# Shaping a minibinder against a Spiroplasma enzyme

The target is 2-C-methyl-D-erythritol 2,4-cyclodiphosphate synthase from Spiroplasma. Its site combines a helical surface, including F75, I76, F79, D80 and K87, with loop residues such as M68 and T69.Target sequence: MQYRVGFSKDTHNLIDGHNIKLGGIEIPSNKSVEAYSDGDILYHSLAEALFGSLGLEDLGQNYNSKNMTEGFDSFIIIFDALNHLNKKNYKISNVDILIELDSPKLGQYKNEIKQKLAKELTISLDQISVKATTTEGNFENIITCYCNLIIYKSEEK

Starting binder, 63 residues: MITLEDILSIEGADFIEREIENDEGEPMTEYLAHGKTKDYSVYIIAVYIKGKLKILNIYIRER

Computed backbone of the complex, before any changes:
Amino acid sequence: MQYRVGFSKDTHNLIDGHNIKLGGIEIPSNKSVEAYSDGDILYHSLAEALFGSLGLEDLGQNYNSKNMTEGFDSFIIIFDALNHLNKKNYKISNVDILIELDSPKLGQYKNEIKQKLAKELTISLDQISVKATTTEGNFENIITCYCNLIIYKSEEK
Amino acid sequence: MITLEDILSIEGADFIEREIENDEGEPMTEYLAHGKTKDYSVYIIAVYIKGKLKILNIYIRER
């Protein structure tokens, strides 16, 4: 059975705002992610890891101000990535996500994010982990999302 | 049936057009689109082959 690893790290500034969007879940905050897209750093890092596992180019080639409207829905990138997996007959084995930020606290949202992602990725809940950690006050206006995943070649045709 | 033109007529639609090749090296135009209605987001991948739009995948999600 052939396995491939995908990894990504995505870092953005936090600026004054009203919410942070993670995996399509809106989380109340006095900060928002500074981005050309809708700022969903979780979808961006997940998509980057998926593209990387397939040996494809990073997101900047297709998802920029030349091609997309400001504030575009980041799930389109996940949809693109999943179609690439399907065309090459790969499935997701597991996904491990770590979100680093000092505020807001994500504890009450992590389970909802995990359940939504599992549904969207067509995987079971034991194949995905969504974790959070702080910068210990060292980078109060930065959010980083790390994604590590494994894909494997499906034997179904 | 939802068409690509239906998606593109919706306020806030996003659209990517890119040139690809099939396994035989023939050029094709691939379309990746996101559109939304009041209640739904719709995501489509389609190709344009021989004057005909063929939808390869569609995903519909509540907003």

All structures and binding effects here come from computation, not measurement. Each mutant is made from the best design so far, the incumbent, which stays unless a replacement is stated. Changed residues always belong to the binder.

## The sheet facing the target

Binder I16 (strand 1) rests on target Y63 and M68, and I45 (strand 3) on target F79 and N83. What is the verdict on I16M with I45F?

Result: Neutral; predicted binding is flat. M16 adds target N62 and F45 keeps the same partners, while binder D14 loses a hydrogen bond to the target T69 backbone. Gains and losses may cancel.

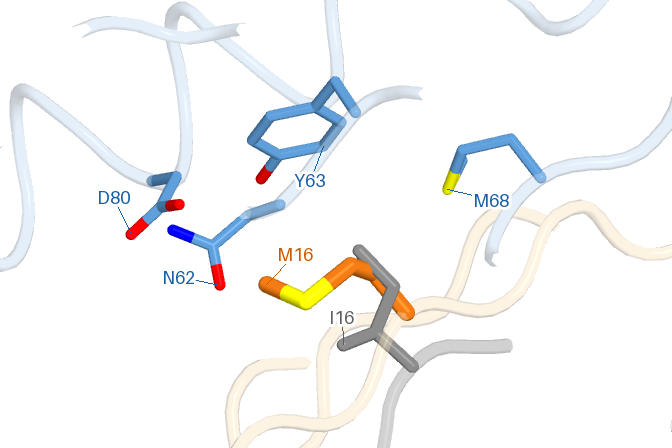
I16M beside target N62, Y63 and M68, with the old side chain gray, the new one orange and target residues blue. These views use one predicted model apiece and draw its polar contacts as dashes; the text goes by what most predictions agree on, which may be fewer bonds.

Binder L32 (strand 2) packs against target I76, F79 and D80, while A33 and S41 graze the site. Would I16T, L32E, A33R and S41D compromise the hold?

Result: Yes, severely in the prediction, with no reliable placement. A carboxylate beside hydrophobic residues and acidic target D80 is one possible cause.

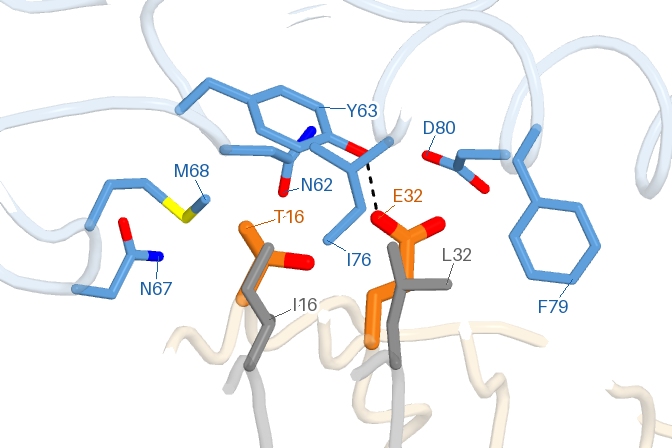
L32E and I16T near target Y63, M68, I76, F79 and D80.

Binder I45 meets target F79 and N83, while Y48, also on strand 3, has no lasting contact. Would I45F with Y48F make the complex more or less stable?

Result: Far more stable, as modelled, and this mutant becomes the incumbent. F45 also reaches target H84 and K87, and binder I16 and R18 gain target N62. The larger ring may cover the helix better, but I45F gave no gain alongside I16M, so credit stays with the pair.

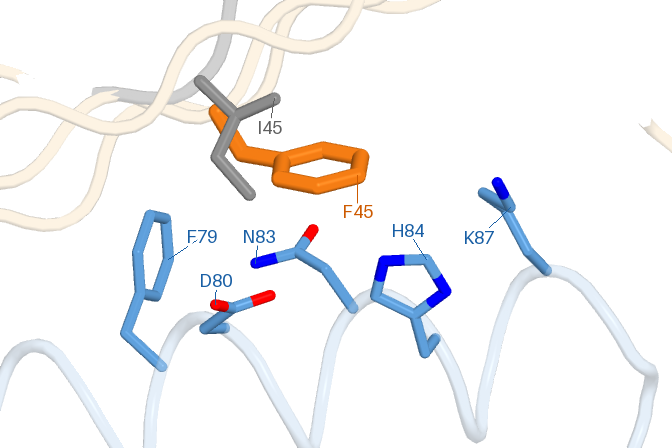
I45F against target F79, N83, H84 and K87.

Binder loop residue D23 forms a salt bridge with target K88, L32 now rests on target D80, and M28 and A33 skim the surface. Do D23N, M28D, L32F and A33S bind more tightly or more loosely than the incumbent?

Result: Far more loosely, by prediction, with no dependable complex. Losing the charge at 23 or crowding position 32 could contribute.

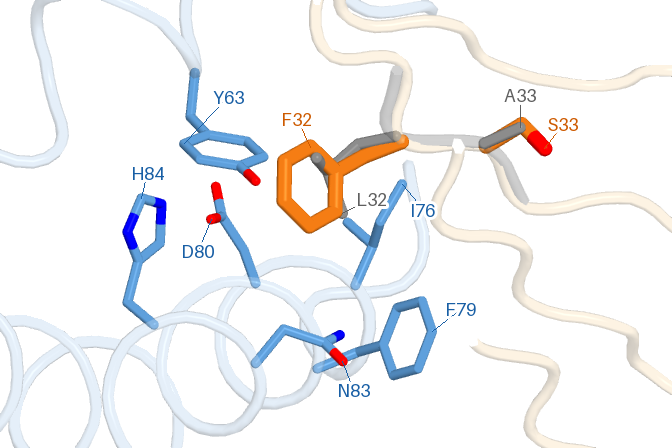
L32F and A33S near target I76, F79 and D80.

Binder R61 (strand 4) pairs with target D73 and E120, while I16, D23 and F45 contact target M68, K88 and F79, respectively. I16Y, D23E, F45E and R61V: keep or toss?

Result: Toss; computed binding worsens greatly. Y16 hydrogen-bonds to target N62 and E45 pairs with target K87, but E23 and V61 fall out of contact. The new polar links apparently cannot repay the losses.

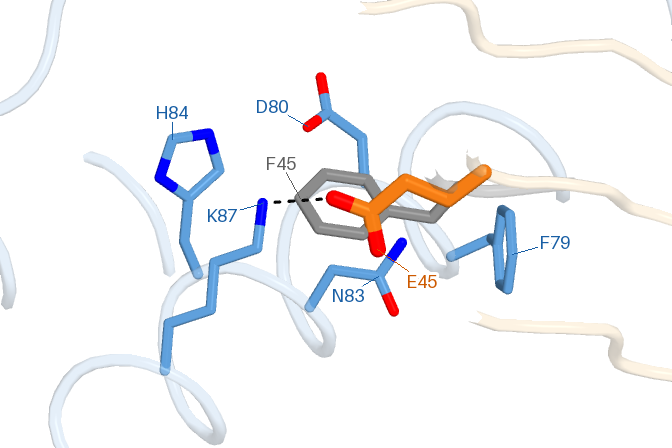
F45E beside target F79, N83 and K87.

## The target loop and neighbouring helix

Binder D14 (strand 1) hydrogen-bonds to target T69, and Y43 (strand 3) to target D73; A33 and I44 make only glancing contact. What verdict do D14N, A33E, Y43I and I44V earn?

Result: Strongly unfavourable in the model, which finds no convincing arrangement. Disturbed hydrogen bonds or the missing ring at 43 may be responsible.

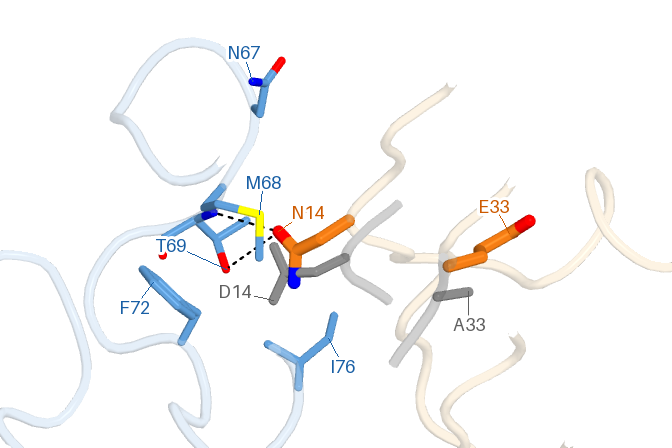
D14N and A33E near target M68, T69 and I76.

Binder D14 sits against target M68 and T69, and L32 against target D80. Would D14W with L32Y weaken the hold?

Result: Yes, a large loss is predicted, and the placement is uncertain. Either aromatic side chain may be too bulky, and tryptophan cannot accept hydrogen bonds as aspartate does.

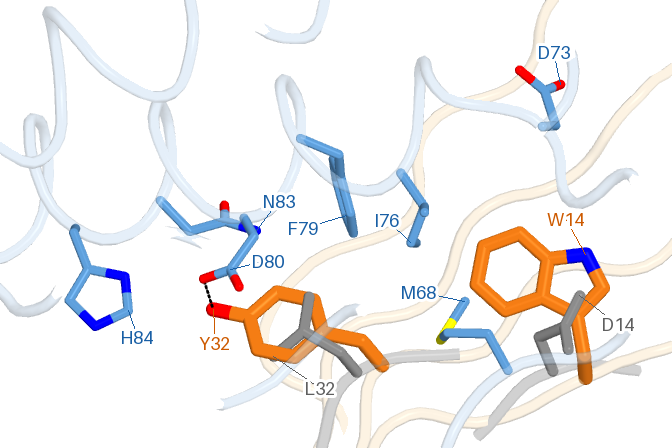
D14W and L32Y near target M68, I76 and D80.

Binder Y43 and Y59 (strand 4) lie on target F75 and F79, M28 brushes target K87, and G12 has no regular partner. With G12L, M28E, Y43F and Y59I, is the complex more or less stable?

Result: More stable, by prediction, and all four changes enter the incumbent. E28 forms a salt bridge with target K87. F43 gives up the hydrogen bond to target D73, but it and I59 still cover both target phenylalanines. Charge pairing and less polar packing plausibly help, though no change is isolated.

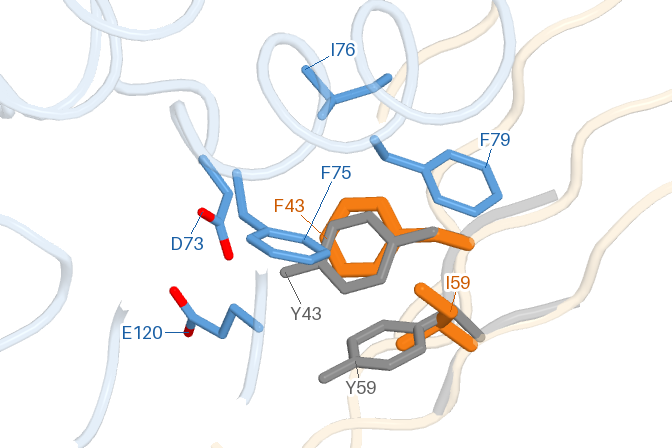
Y43F and Y59I beside target D73, F75 and F79.

Binder F43, F45 and I59 share target F79, while loop residue I10 has no lasting contact. Is binding tighter or looser with I10A, F43Y, F45Q and I59L?

Result: Looser, as computed. Y43 regains its bond to target D73 and Q45 bonds to target N83, but binder D23 and E28 lose their salt bridges. The added hydrogen bonds seem a poor exchange.

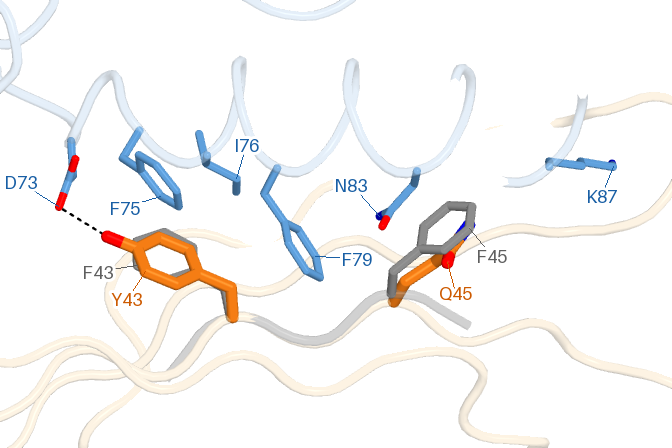
F43Y and F45Q beside target D73, F79 and N83.

Binder L32 contacts target I76 and D80, and S41 (strand 3) grazes target D73. L32Y with S41M: keep or toss?

Result: Toss; predicted binding drops steeply, leaving no trustworthy complex. Every mutant with a ring at 32 has fared this way, suggesting limited room.

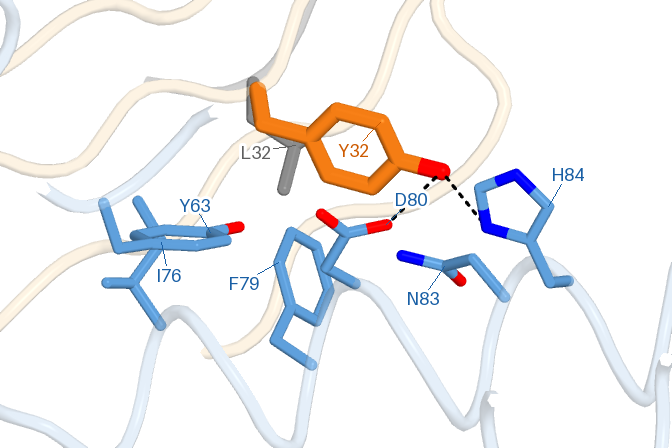
L32Y near target I76, F79 and D80.

## Polar contacts on strands 1 and 2

Binder D14 bonds to target T69, while R18, D23 and E30 pair with target D80, K88 and K87, respectively. How would you judge D14T, R18T, D23Y and E30T?

Result: Very unfavourable for modelled binding. T14 packs against target M68 and I76, and T18 bonds to target N62. The original polar links at all four positions vanish, which probably outweighs these contacts.

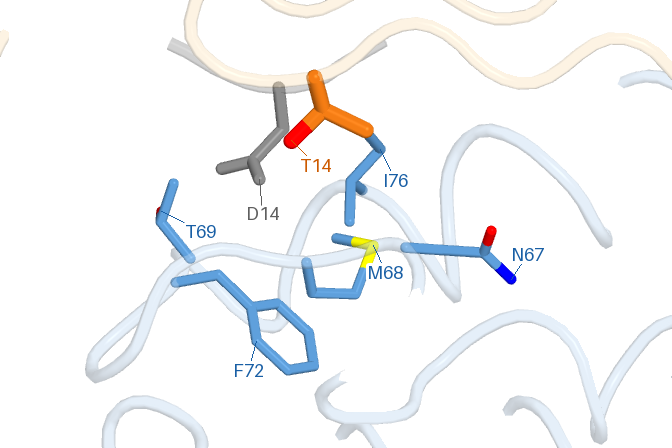
D14T beside target M68, T69 and I76.

Binder D14 holds target T69, and E30 engages target H84 and K87. Would D14R with E30M undermine binding?

Result: Yes, heavily, according to the prediction. R14 bonds to the target N67 backbone instead, and M30 merely rests on target H84. Removing both acids likely spoils the polar match.

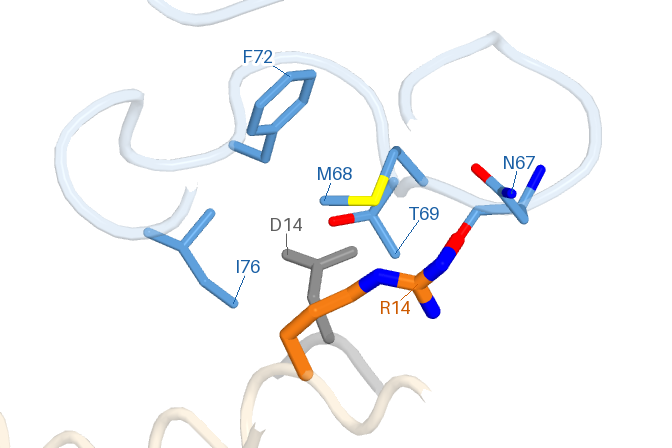
D14R beside target N67, M68 and T69.

## Strand 4 and its neighbours

Binder N57 and I59 touch target F79, D14 meets target T69, and L32 meets target I76. Would D14Y, L32H, N57L and I59M leave the complex more or less stable?

Result: Much less stable, as computed, with no credible placement. Rings at 14 and 32 may again fit poorly, but the causes cannot be separated.

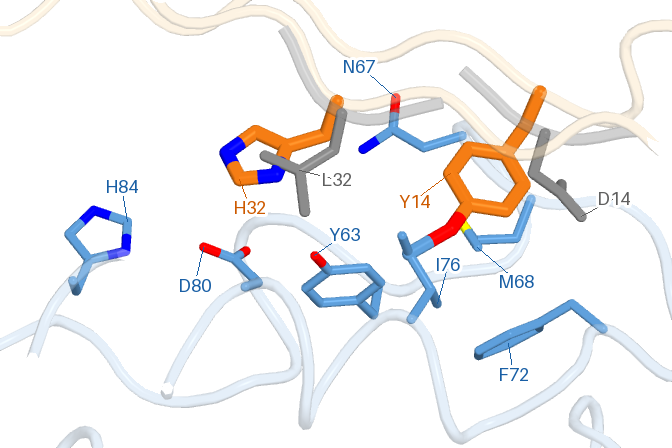
D14Y and L32H near target M68, I76 and D80.

Binder F45 spans target F79, N83 and K87, and I59 covers target F75 and F79. Does F45E with I59L bind more tightly or more loosely?

Result: More loosely, in the model. L59 keeps its partners, and E45 bonds to target N83 and K87, yet binder D23 and E28 lose their salt bridges. Another acid may compete with those already near the target lysines.

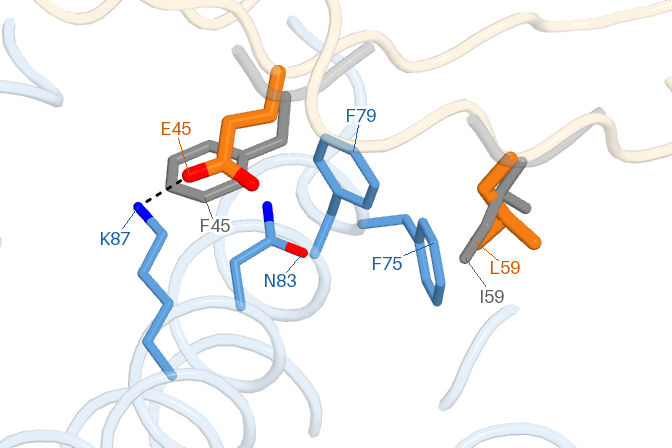
F45E and I59L against target F75, F79, N83 and K87.

Binder D14, E30 and N57 hydrogen-bond to target T69, H84 and N83, respectively, and F45 lies on target F79. D14I, E30Y, F45A and N57I: keep or toss?

Result: Toss; expected binding is far weaker, and no reliable arrangement emerges. Stripping polar links and a packing ring together probably removes too much.

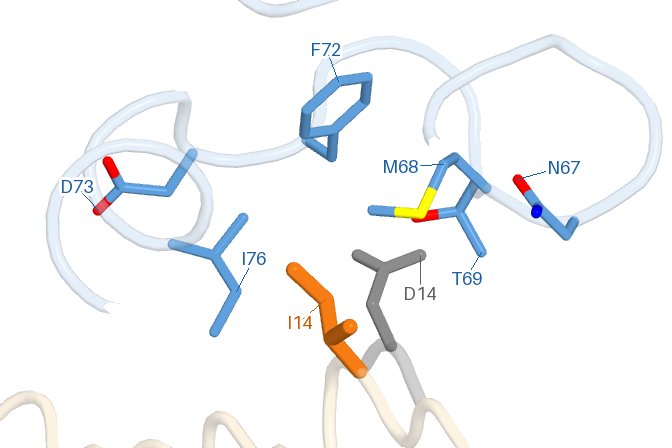
D14I near target M68, T69 and F72.

Binder F43, F45 and N57 surround target F79, and R61 pairs with target E120. What is the verdict on F43K, F45L, N57E and R61M?

Result: Unfavourable; predicted binding falls sharply and the placement is doubtful. Putting charges on a hydrophobic patch while removing a salt bridge is a plausible explanation.

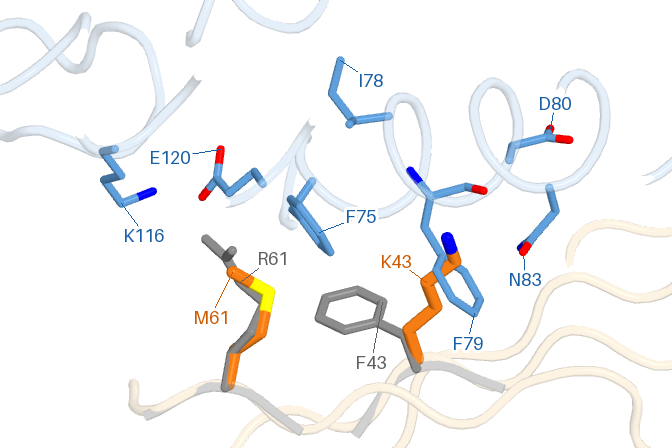
R61M and F43K, laid onto the earlier design's pose, near target F75, F79 and E120.

Binder E30 engages target H84 and K87 but lies near acidic target D80, and N57 bonds to target N83. Would E30K with N57K compromise the hold?

Result: Yes, greatly, by prediction. K30 pairs with target D80 but abandons its former partners, and K57 retains only target F79. Relieving one repulsion apparently does not cover these losses.

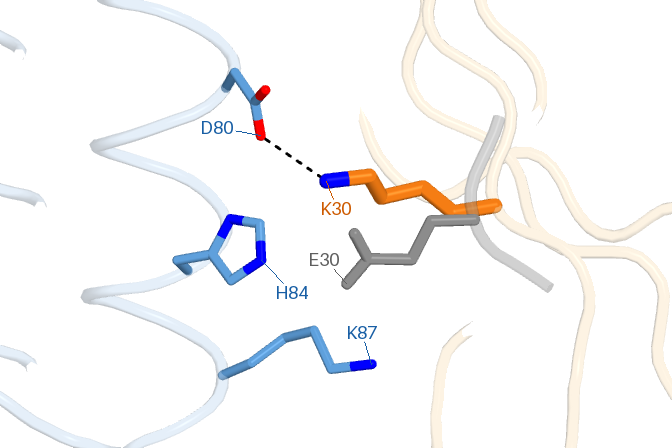
E30K among target D80, H84 and K87.

Binder I16 touches target N62, Y63 and M68, and N57 touches target F79 and N83. Is the complex more or less stable with I16V and N57K?

Result: About equally stable, as modelled. V16 keeps only target M68 and K57 only target F79, while binder R18 gains target L59 and H84. Since N57K is tolerated here, E30K is the likelier cause of the previous loss.

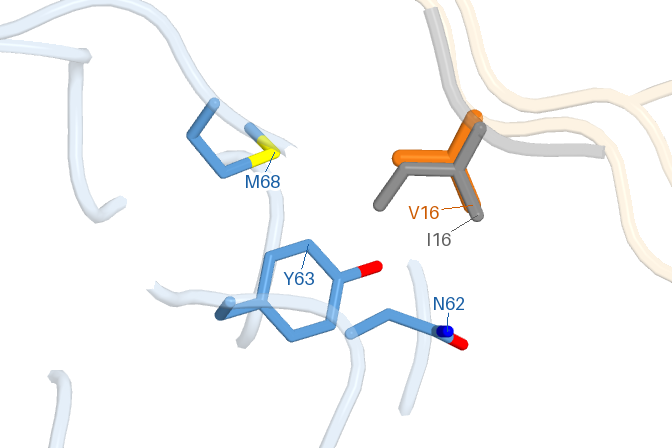
I16V beside target N62, Y63 and M68.

## The whole interface

The best design carries G12L, M28E, Y43F, I45F, Y48F and Y59I, and is predicted to bind far better than the start, with a confidently modelled interface.

Final sequence: MITLEDILSIELADFIEREIENDEGEPETEYLAHGKTKDYSVFIFAVFIKGKLKILNIIIRER

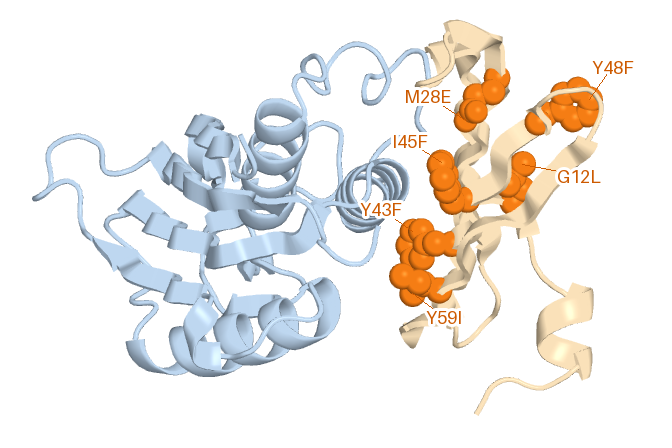
The final complex, with the target pale blue, the binder pale orange and side chains that differ from the start as orange spheres.

The predictions favor a hydrophobic centre, with binder F43, F45 and I59 around target F79 and a leucine at 32 against target I76. Around it they favor matched polar side chains: binder D14 at target T69, R18 at target D80, R61 at target E120, and the acids D23, E28 and E30 facing target K87 and K88. Binder position 16 appears to accept several medium-sized hydrophobic residues.

Because changes always came in groups, advice on single positions is inference. Still, the predictions argue against replacing D14 or E30, putting a ring or charge at 32, or trading the aromatic residues at 43 and 45 for smaller or charged ones.